Nanobody variants against a PFL domain-containing protein

The target was a PFL domain-containing protein with this sequence: MIPDKLIDDLERIGVYVIDVFDDYVEVSAESNEHLEYYPPFQNDPYVSRELQDLMDDYDCYLEWYNAGIAHITLDY

The starting nanobody, numbered sequentially like the target, was: QVQLQESGGGLVQPGGSLRLSCAASGLVDSASWMSWYRQAPGKERELVATTRGLINITQYADSVKGRFTISRDNAKNTVSLQMNSLKPEDTAVYYCNLRRTADYELVDYWGQGTQVTVSS

In silico complex, binder last:
């Protein structure tokens, strides 16, 4: 179950939540500072330290659906 | 459609300074990346500096850290590169780039390039 507090914390740091499912949150990767699928400075997608720390606190991990959409999934 | 126009290149002695400027025509949002790349003869184009306008995220190539400063003016749709303590190895054509995602696809726009030559 996705905790309500995780959703609140994501929105507080500026991650737009598109939809909430039982075991993952669908978030926008467009126009935010925490996610970039095509960063100029590396070949792999970018996730900010702030978002990574938040996901670590909730035992979540991120999977990219496409360049504009990511899923934050409970890791258990 | 976005068009990019670089200016400010030239010939300078080692230890000197130059300021490159890049003006964008068209719609540029603050979430896009504006970057400077450079390419020396016989080498691959490399990222020199990049900035994202929303939250002032910047990254520099290790070889230019402390010497180059990228700055962005969103109101004028311009990005600049202040290049100090120039070395002969900085000699290259410098390209302005704008990168964004449109409809989930990568879109890159490139300028024509401006030559920077550092020679005694």
């Amino acid at each position: 179950m996705i905790p309500d507090k995780l959703i609140d914390d994501l929105e507080r740091i500026g991650v737009y939540v598109i939809d909430v499912f039982d075991d993952y949150v669908e978030v926008s990767a467009e126009s935010n500072e925490h996610l970039e699928y095509y960063p100029p400075f590396q070949n792999d997608p970018y996730v900010s330290r702030e978002l990574q720390d938040l996901m670590d606190d909730y035992d979540c991990y991120l999977e990219w659906y496409n360049a504009g959409i990511a899923h934050i999934t409970l890791d258990y | 459609q976005v068009q990019l126009q670089e200016s400010g290149g030239g010939l300078v002695q080692p230890g000197g300074s130059l300021r490159l400027s890049c003006a964008a025509s068209g719609l540029v949002d603050s979430a896009s990346w504006m970057s400077w790349y450079r390419q020396a003869p016989g080498k691959e184009r490399e990222l020199v500096a990049t900035t994202r306008g929303l939250i002032n995220i910047t990254q520099y190539a290790d070889s230019v850290k402390g010497r180059f400063t990228i700055s962005r003016d969103n109101a004028k749709n311009t990005v600049s590169l202040q290049m100090n303590s120039l070395k002969p190895e900085d000699t290259a054509v410098y390209y302005c780039n704008l990168r964004r995602t449109a409809d989930y696809e990568l879109v890159d726009y490139w300028g024509q390039g401006t030559q920077v030559t550092v020679s005694s």

All structures and effects described here are model predictions, and none was tested experimentally.

The binder was first modified through L106→D, and its predicted affinity for the target fell. L106, in CDR3, had rested against Y38 of the target, whereas the aspartate variant could not be placed reliably. A small, charged side chain was probably a poor substitute for leucine beside an aromatic ring. The starting design remained the parent sequence.

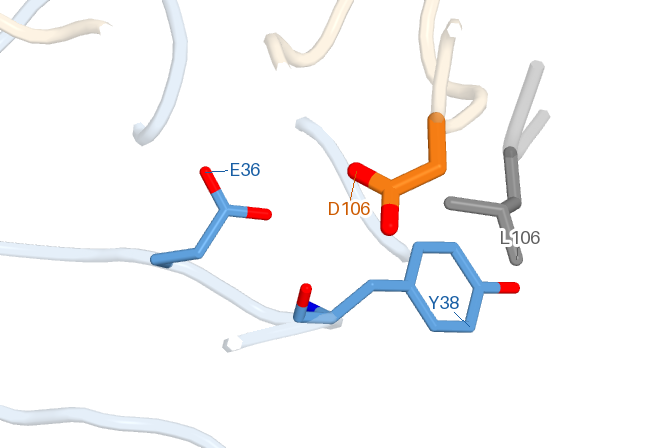
L106→D near target E36 and Y38, with the old side chain in gray, the new one in orange and target residues in blue. Only one of the repeated predictions is pictured each time, with dashes for its possible hydrogen bonds; a bond that most other predictions lack is treated as absent in the text.

A102→R left the binder about as potent as the parent sequence in the predictions. The CDR3 alanine had no consistent partner, and arginine only grazed target E30, although binder L54 picked up a contact with target E33. The positive charge formed no salt bridge despite the acidic neighbor, and the swap was not kept.

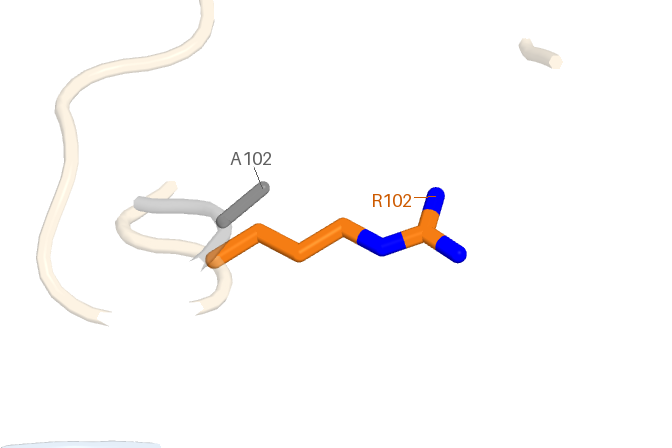
A102→R, with no target residue close enough to be drawn.

Predicted binding by the R52→N + L106→D variant trailed that of the parent sequence. R52, in CDR2, had formed a salt bridge with target E36 and a hydrogen bond to the backbone of target N32, while L106 had leaned on target Y38. The variant had no dependable pose. Since L106→D had done the same alone, this said little about asparagine at 52, and the pair was dropped.

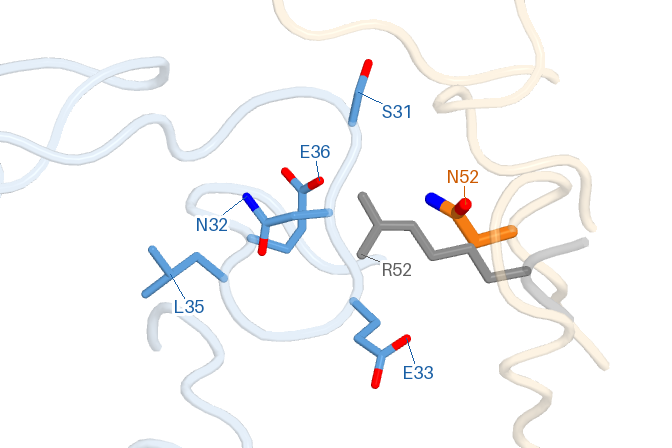
R52→N with target S31, N32, E33, L35 and E36.

With S35→D in CDR1, modelled affinity declined. Serine had sat at the very edge of contact with target P40, and the aspartate variant gave no trustworthy complex. A carboxylate may have been hard to accommodate near a proline ring, which offers it no hydrogen bond donor. Serine stayed.

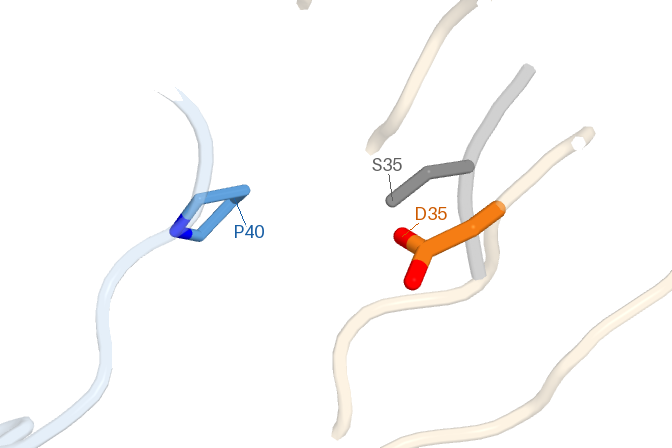
S35→D beside target P40.

R99→P + Y104→R, both in CDR3, rendered the binder less potent by prediction. R99 had lain along target Y38 and hydrogen-bonded to its backbone, and Y104 had covered target E30, N66, G68 and I69. The variant's position on the target was uncertain. Proline cannot reproduce arginine's hydrogen bonding and also constrains the loop, but the two swaps could not be judged separately. Neither was retained.

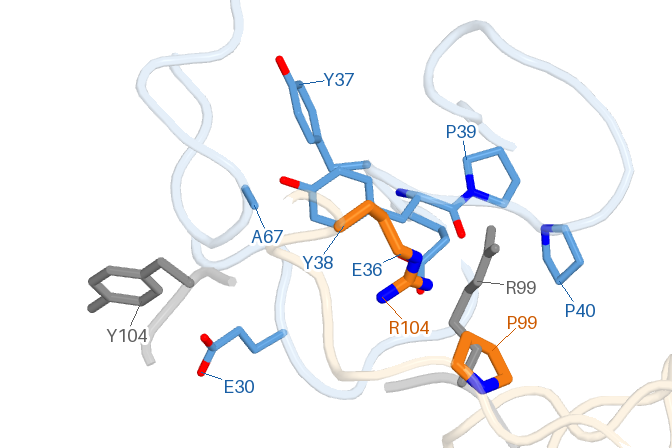
R99→P + Y104→R laid onto the earlier design's pose, with target residues including E30, Y38, P40 and A67.

Computed binding by the Y104→K variant resembled that of the parent sequence. Lysine gave up the tyrosine's contacts with target G68 and I69, stayed against N66, and hydrogen-bonded to E30 through its own backbone. The aromatic ring therefore seemed dispensable, but the parent sequence did not change.

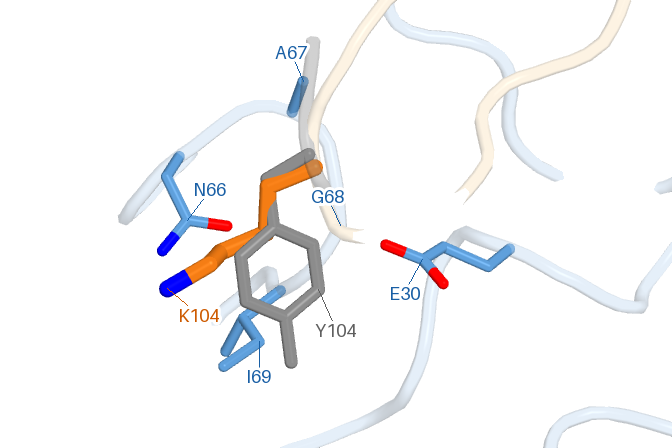
Y104→K among target E30, N66, A67, G68 and I69.

When the binder was modified through R52→Y, its predicted affinity held steady. Tyrosine lost the salt bridge to target E36, but it kept a hydrogen bond to the backbone of target N32 and settled against that residue. The salt bridge was apparently replaceable. The swap was not adopted.

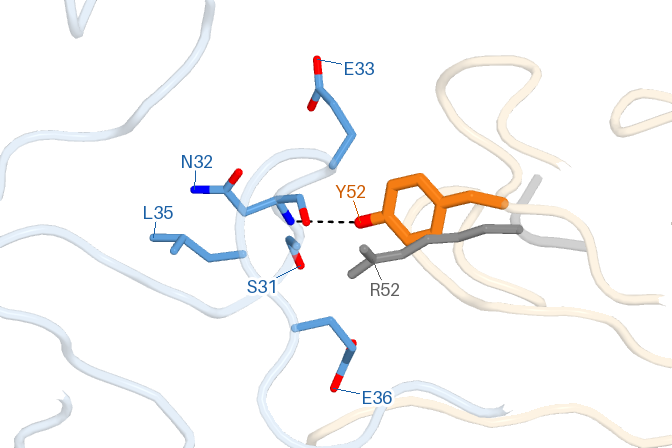
R52→Y with target S31, N32, E33, L35 and E36.

R52→F likewise left the binder about equally potent in the model. Phenylalanine touched target N32 and made neither of the arginine's polar bonds. This suggested that those bonds gave little net benefit, or that the ring's contact made up for them. The parent sequence stood.

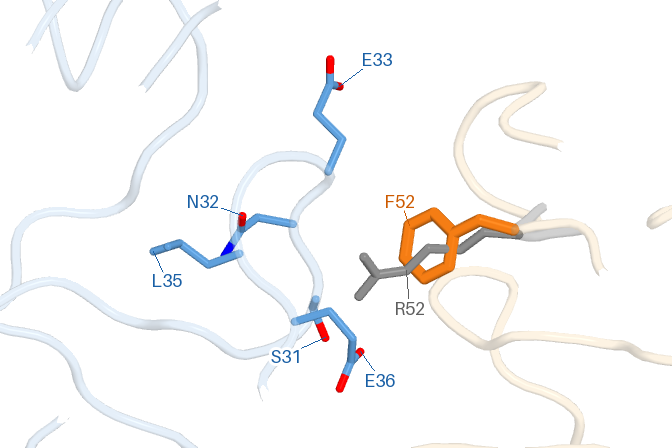
R52→F with target S31, N32, E33, L35 and E36.

Predicted binding by the W33→S + Q59→L variant fell short of the parent sequence. W33, in CDR1, had hydrogen-bonded to target E36 and spread over E36, P40 and F41, while Q59, in CDR2, had also touched F41. No convincing pose emerged. Losing the broad indole ring was a plausible cause, though neither swap was tried alone. Both were discarded.

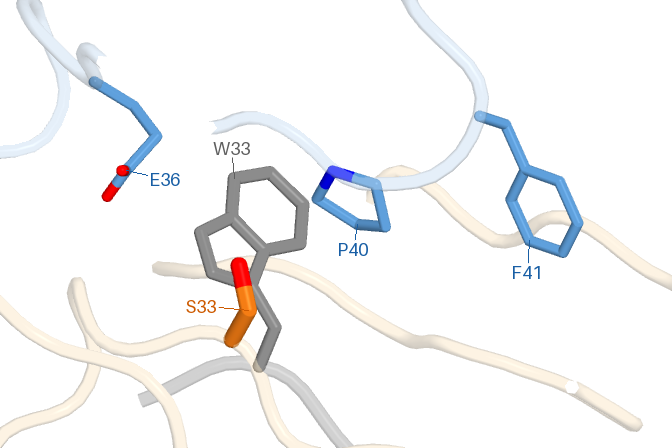
W33→S facing target E36, P40 and F41.

Through R52→N alone, the binder's predicted affinity rose sharply. Asparagine gave up the arginine's bonds to target N32 and E36 and made no lasting contact of its own. The gains came further along CDR2, where L54 met target S31 and N32, and I55 reached target Y46. Because the bulky tyrosine and phenylalanine had brought no such benefit, a smaller residue at 52 may have let the loop settle closer to the target. This variant became the parent sequence.

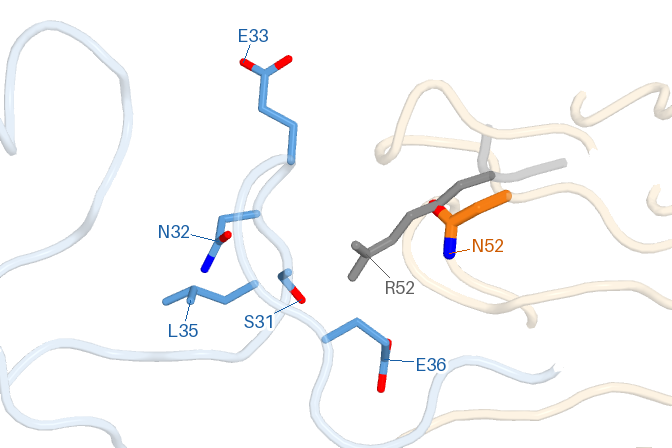
R52→N with target S31, N32, E33, L35 and E36.

R99→D + T101→Y made the binder far less potent in the predictions. Aspartate lost the arginine's hold on target Y38 and only skimmed P40. At 101, the threonine had touched target E30 and A67, whereas tyrosine lay against Y38, A67 and G68. Binder Y104 also came away from target E30, G68 and I69. The charge reversal near an acidic target and the added bulk in CDR3 could each have contributed, and neither was carried forward.

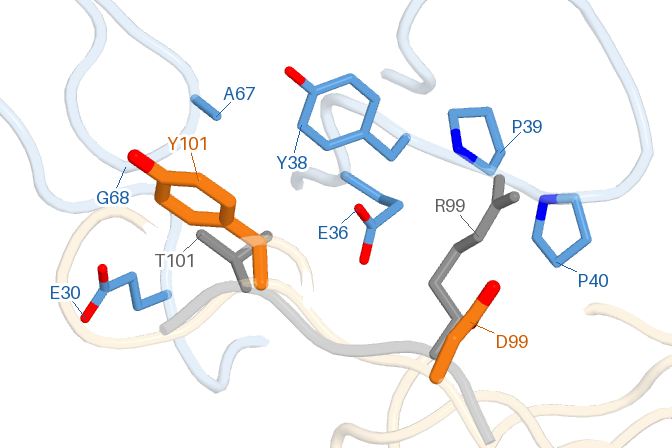
R99→D + T101→Y with target residues including E30, Y38, P40, A67 and G68.

Modelled binding by the I57→Y variant was weaker than that of the parent sequence. In the parent, this CDR2 isoleucine bridged target F41 and Y46. Tyrosine kept only F41, and binder L54 lost touch with target S31. A compact, branched side chain seemed to fit the two aromatic rings better than another ring did, so isoleucine stayed.

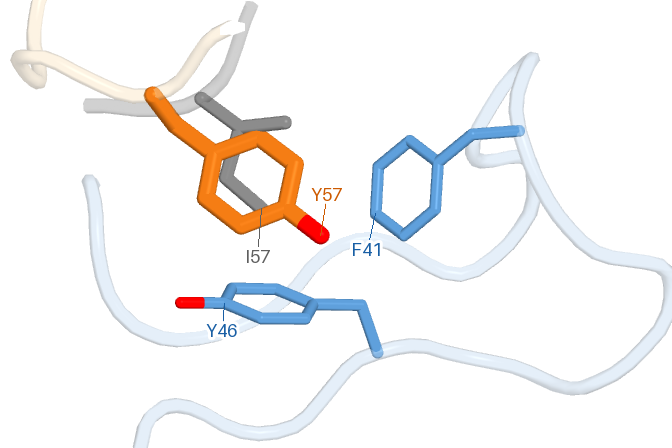
I57→Y beside target F41 and Y46.

With N52→H + T101→V, the computed affinity increased. Histidine brushed target N32 and E36, where asparagine had had no regular partner. Valine, similar in shape to threonine but nonpolar, kept target E30 and A67 and added Y38. Binder W33 gained target P39, while binder Y104 no longer pressed against E30. The gain could not be assigned to either swap, and both entered the parent sequence.

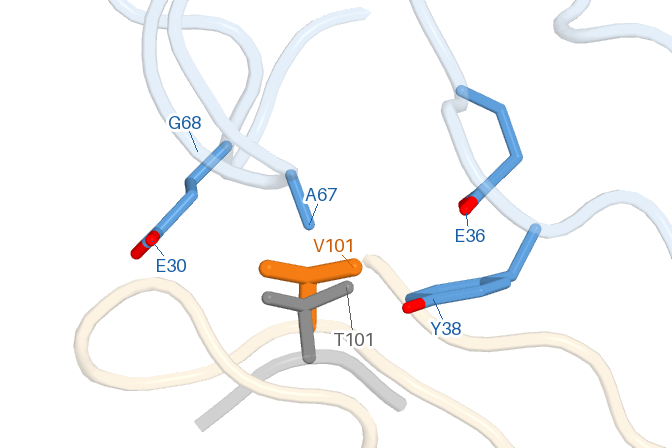
T101→V with target E30, E36, Y38, A67 and G68.

I55→Y + Y104→F rendered the binder much less potent by prediction. I55 had spanned target E33 and Y46. Tyrosine left Y46 for the S31 to E33 stretch, hydrogen-bonding to the backbones of S31 and N32. Phenylalanine at 104 retained its predecessor's contacts and also leaned on target E30. Elsewhere, binder A31 lost target S31, W33 lost P39 and L54 lost N32. The disturbance pointed toward position 55, though this was not isolated, and the new hydrogen bonds evidently did not compensate. The pair was set aside.

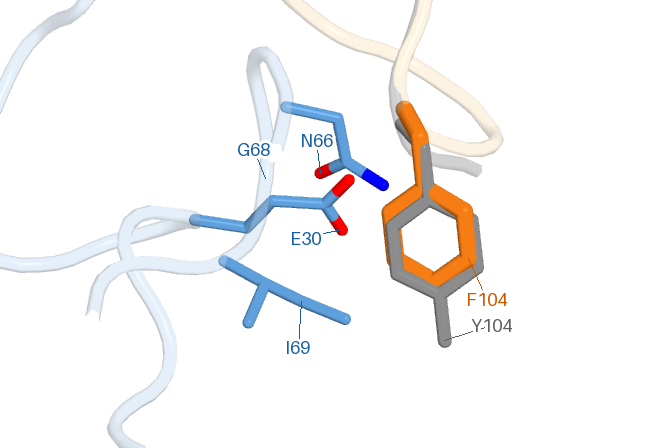
Y104→F with target E30, N66, G68 and I69.

Predicted binding by the I57→Y variant, now made on the parent carrying H52 and V101, lagged far behind that parent. Tyrosine again held target F41 and let go of Y46. The repeat supported a need for residue 57 to reach both rings, although the contacts did not explain the larger penalty. Isoleucine was kept.

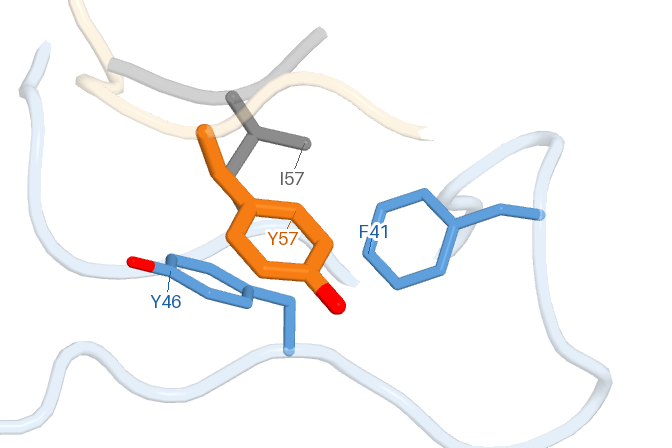
I57→Y beside target F41 and Y46.

The swap R99→I lowered the modelled affinity. Isoleucine touched target P40 but surrendered both the contact with Y38 and the hydrogen bond to its backbone. Like the proline and aspartate tried here in paired swaps, it lacked a long side chain able to donate that bond, which may explain the loss. Arginine remained.

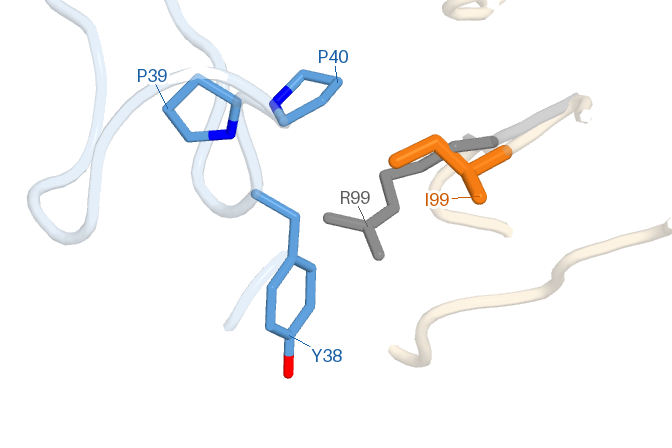
R99→I near target Y38, P39 and P40.

Y104→E made the binder more potent in the predictions. Glutamate kept the backbone hydrogen bond to target E30 and the contacts with N66 and I69, lost G68, and added a hydrogen bond to N66. Binder V101 slipped off target Y38. The new bond, which neither tyrosine, lysine nor phenylalanine had made, probably mattered more than overall charge, since the target is itself acidic. This variant became the parent sequence.

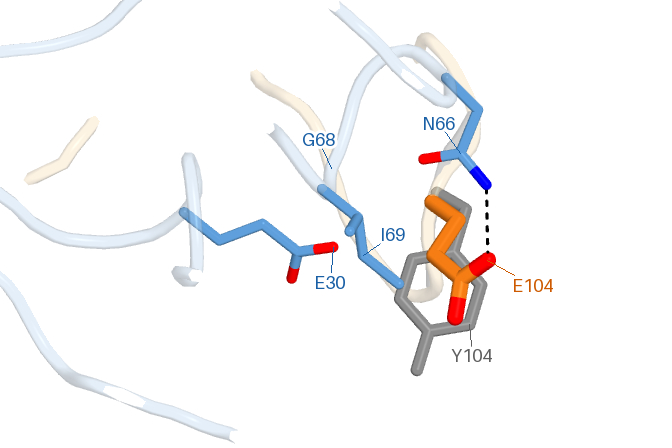
Y104→E with target E30, N66, G68 and I69.

Computed binding by the I55→L variant trailed that of the parent sequence. Leucine preserved the contacts with target E33 and Y46 and even added H34, so the contacts did not account for the decline. Isoleucine's branching near the backbone may have suited the loop better, and it was retained.

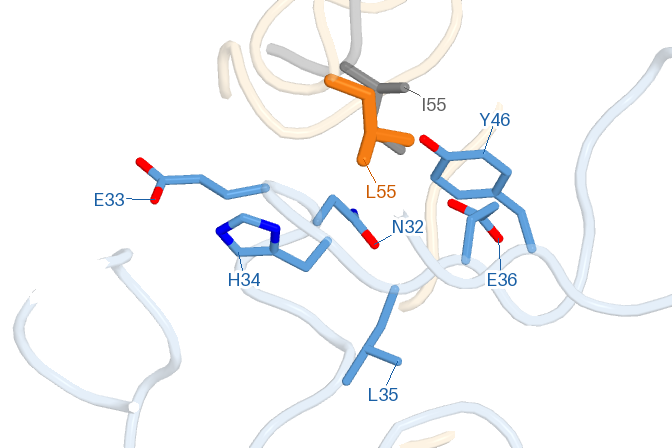
I55→L with target residues including E33, H34 and Y46.

With A102→R + E104→Y, the predicted affinity dropped. Arginine, like alanine, only grazed target E30. Tyrosine regained target G68 but gave up the hydrogen bond to N66. As A102→R had been neutral on an earlier parent, the reversal at 104 was the likelier cause. Neither swap was kept.

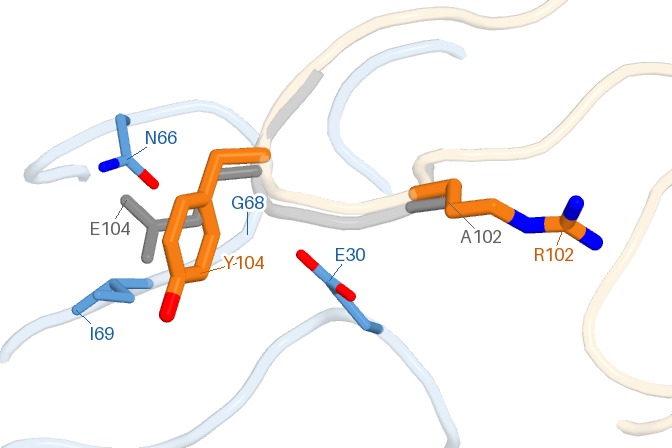
A102→R + E104→Y with target E30, N66, G68 and I69.

The best design carried R52→H + T101→V + Y104→E. It was predicted to bind far better than the starting nanobody, with a confidently modelled interface, and its sequence was: QVQLQESGGGLVQPGGSLRLSCAASGLVDSASWMSWYRQAPGKERELVATTHGLINITQYADSVKGRFTISRDNAKNTVSLQMNSLKPEDTAVYYCNLRRVADEELVDYWGQGTQVTVSS

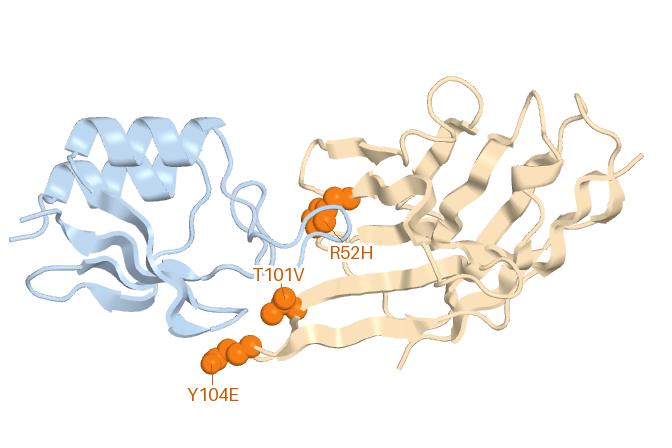
The whole final complex, with the target in pale blue, the binder in pale orange and side chains that differ from the start as orange spheres.

Overall, the predictions favored a binder that covered the target's proline and aromatic surface with nonpolar groups. Binder W33 lay over target P39, P40 and F41 and hydrogen-bonded to E36, supported around F41 by L47, T50 and Q59. In CDR2, L54 lined target S31 to E33, and isoleucines suited positions 55 and 57, both reaching target Y46. Position 52 did best with asparagine or histidine, which made little direct contact. In CDR3, the favored set was arginine at 99 and leucine at 106 against target Y38, a compact valine at 101 by E30 and A67, and glutamate at 104 bonding to N66.

The predictions argued against aspartate at 35 or 106, tyrosine at 57, leucine at 55 and replacing R99. Shrinking W33 and putting tyrosine at 55 or 101 also fared poorly, though only in paired swaps. Positive charge at 52, 102 or 104 brought no predicted advantage on this acidic target, which appeared to reward close fit and well-placed hydrogen bonds instead.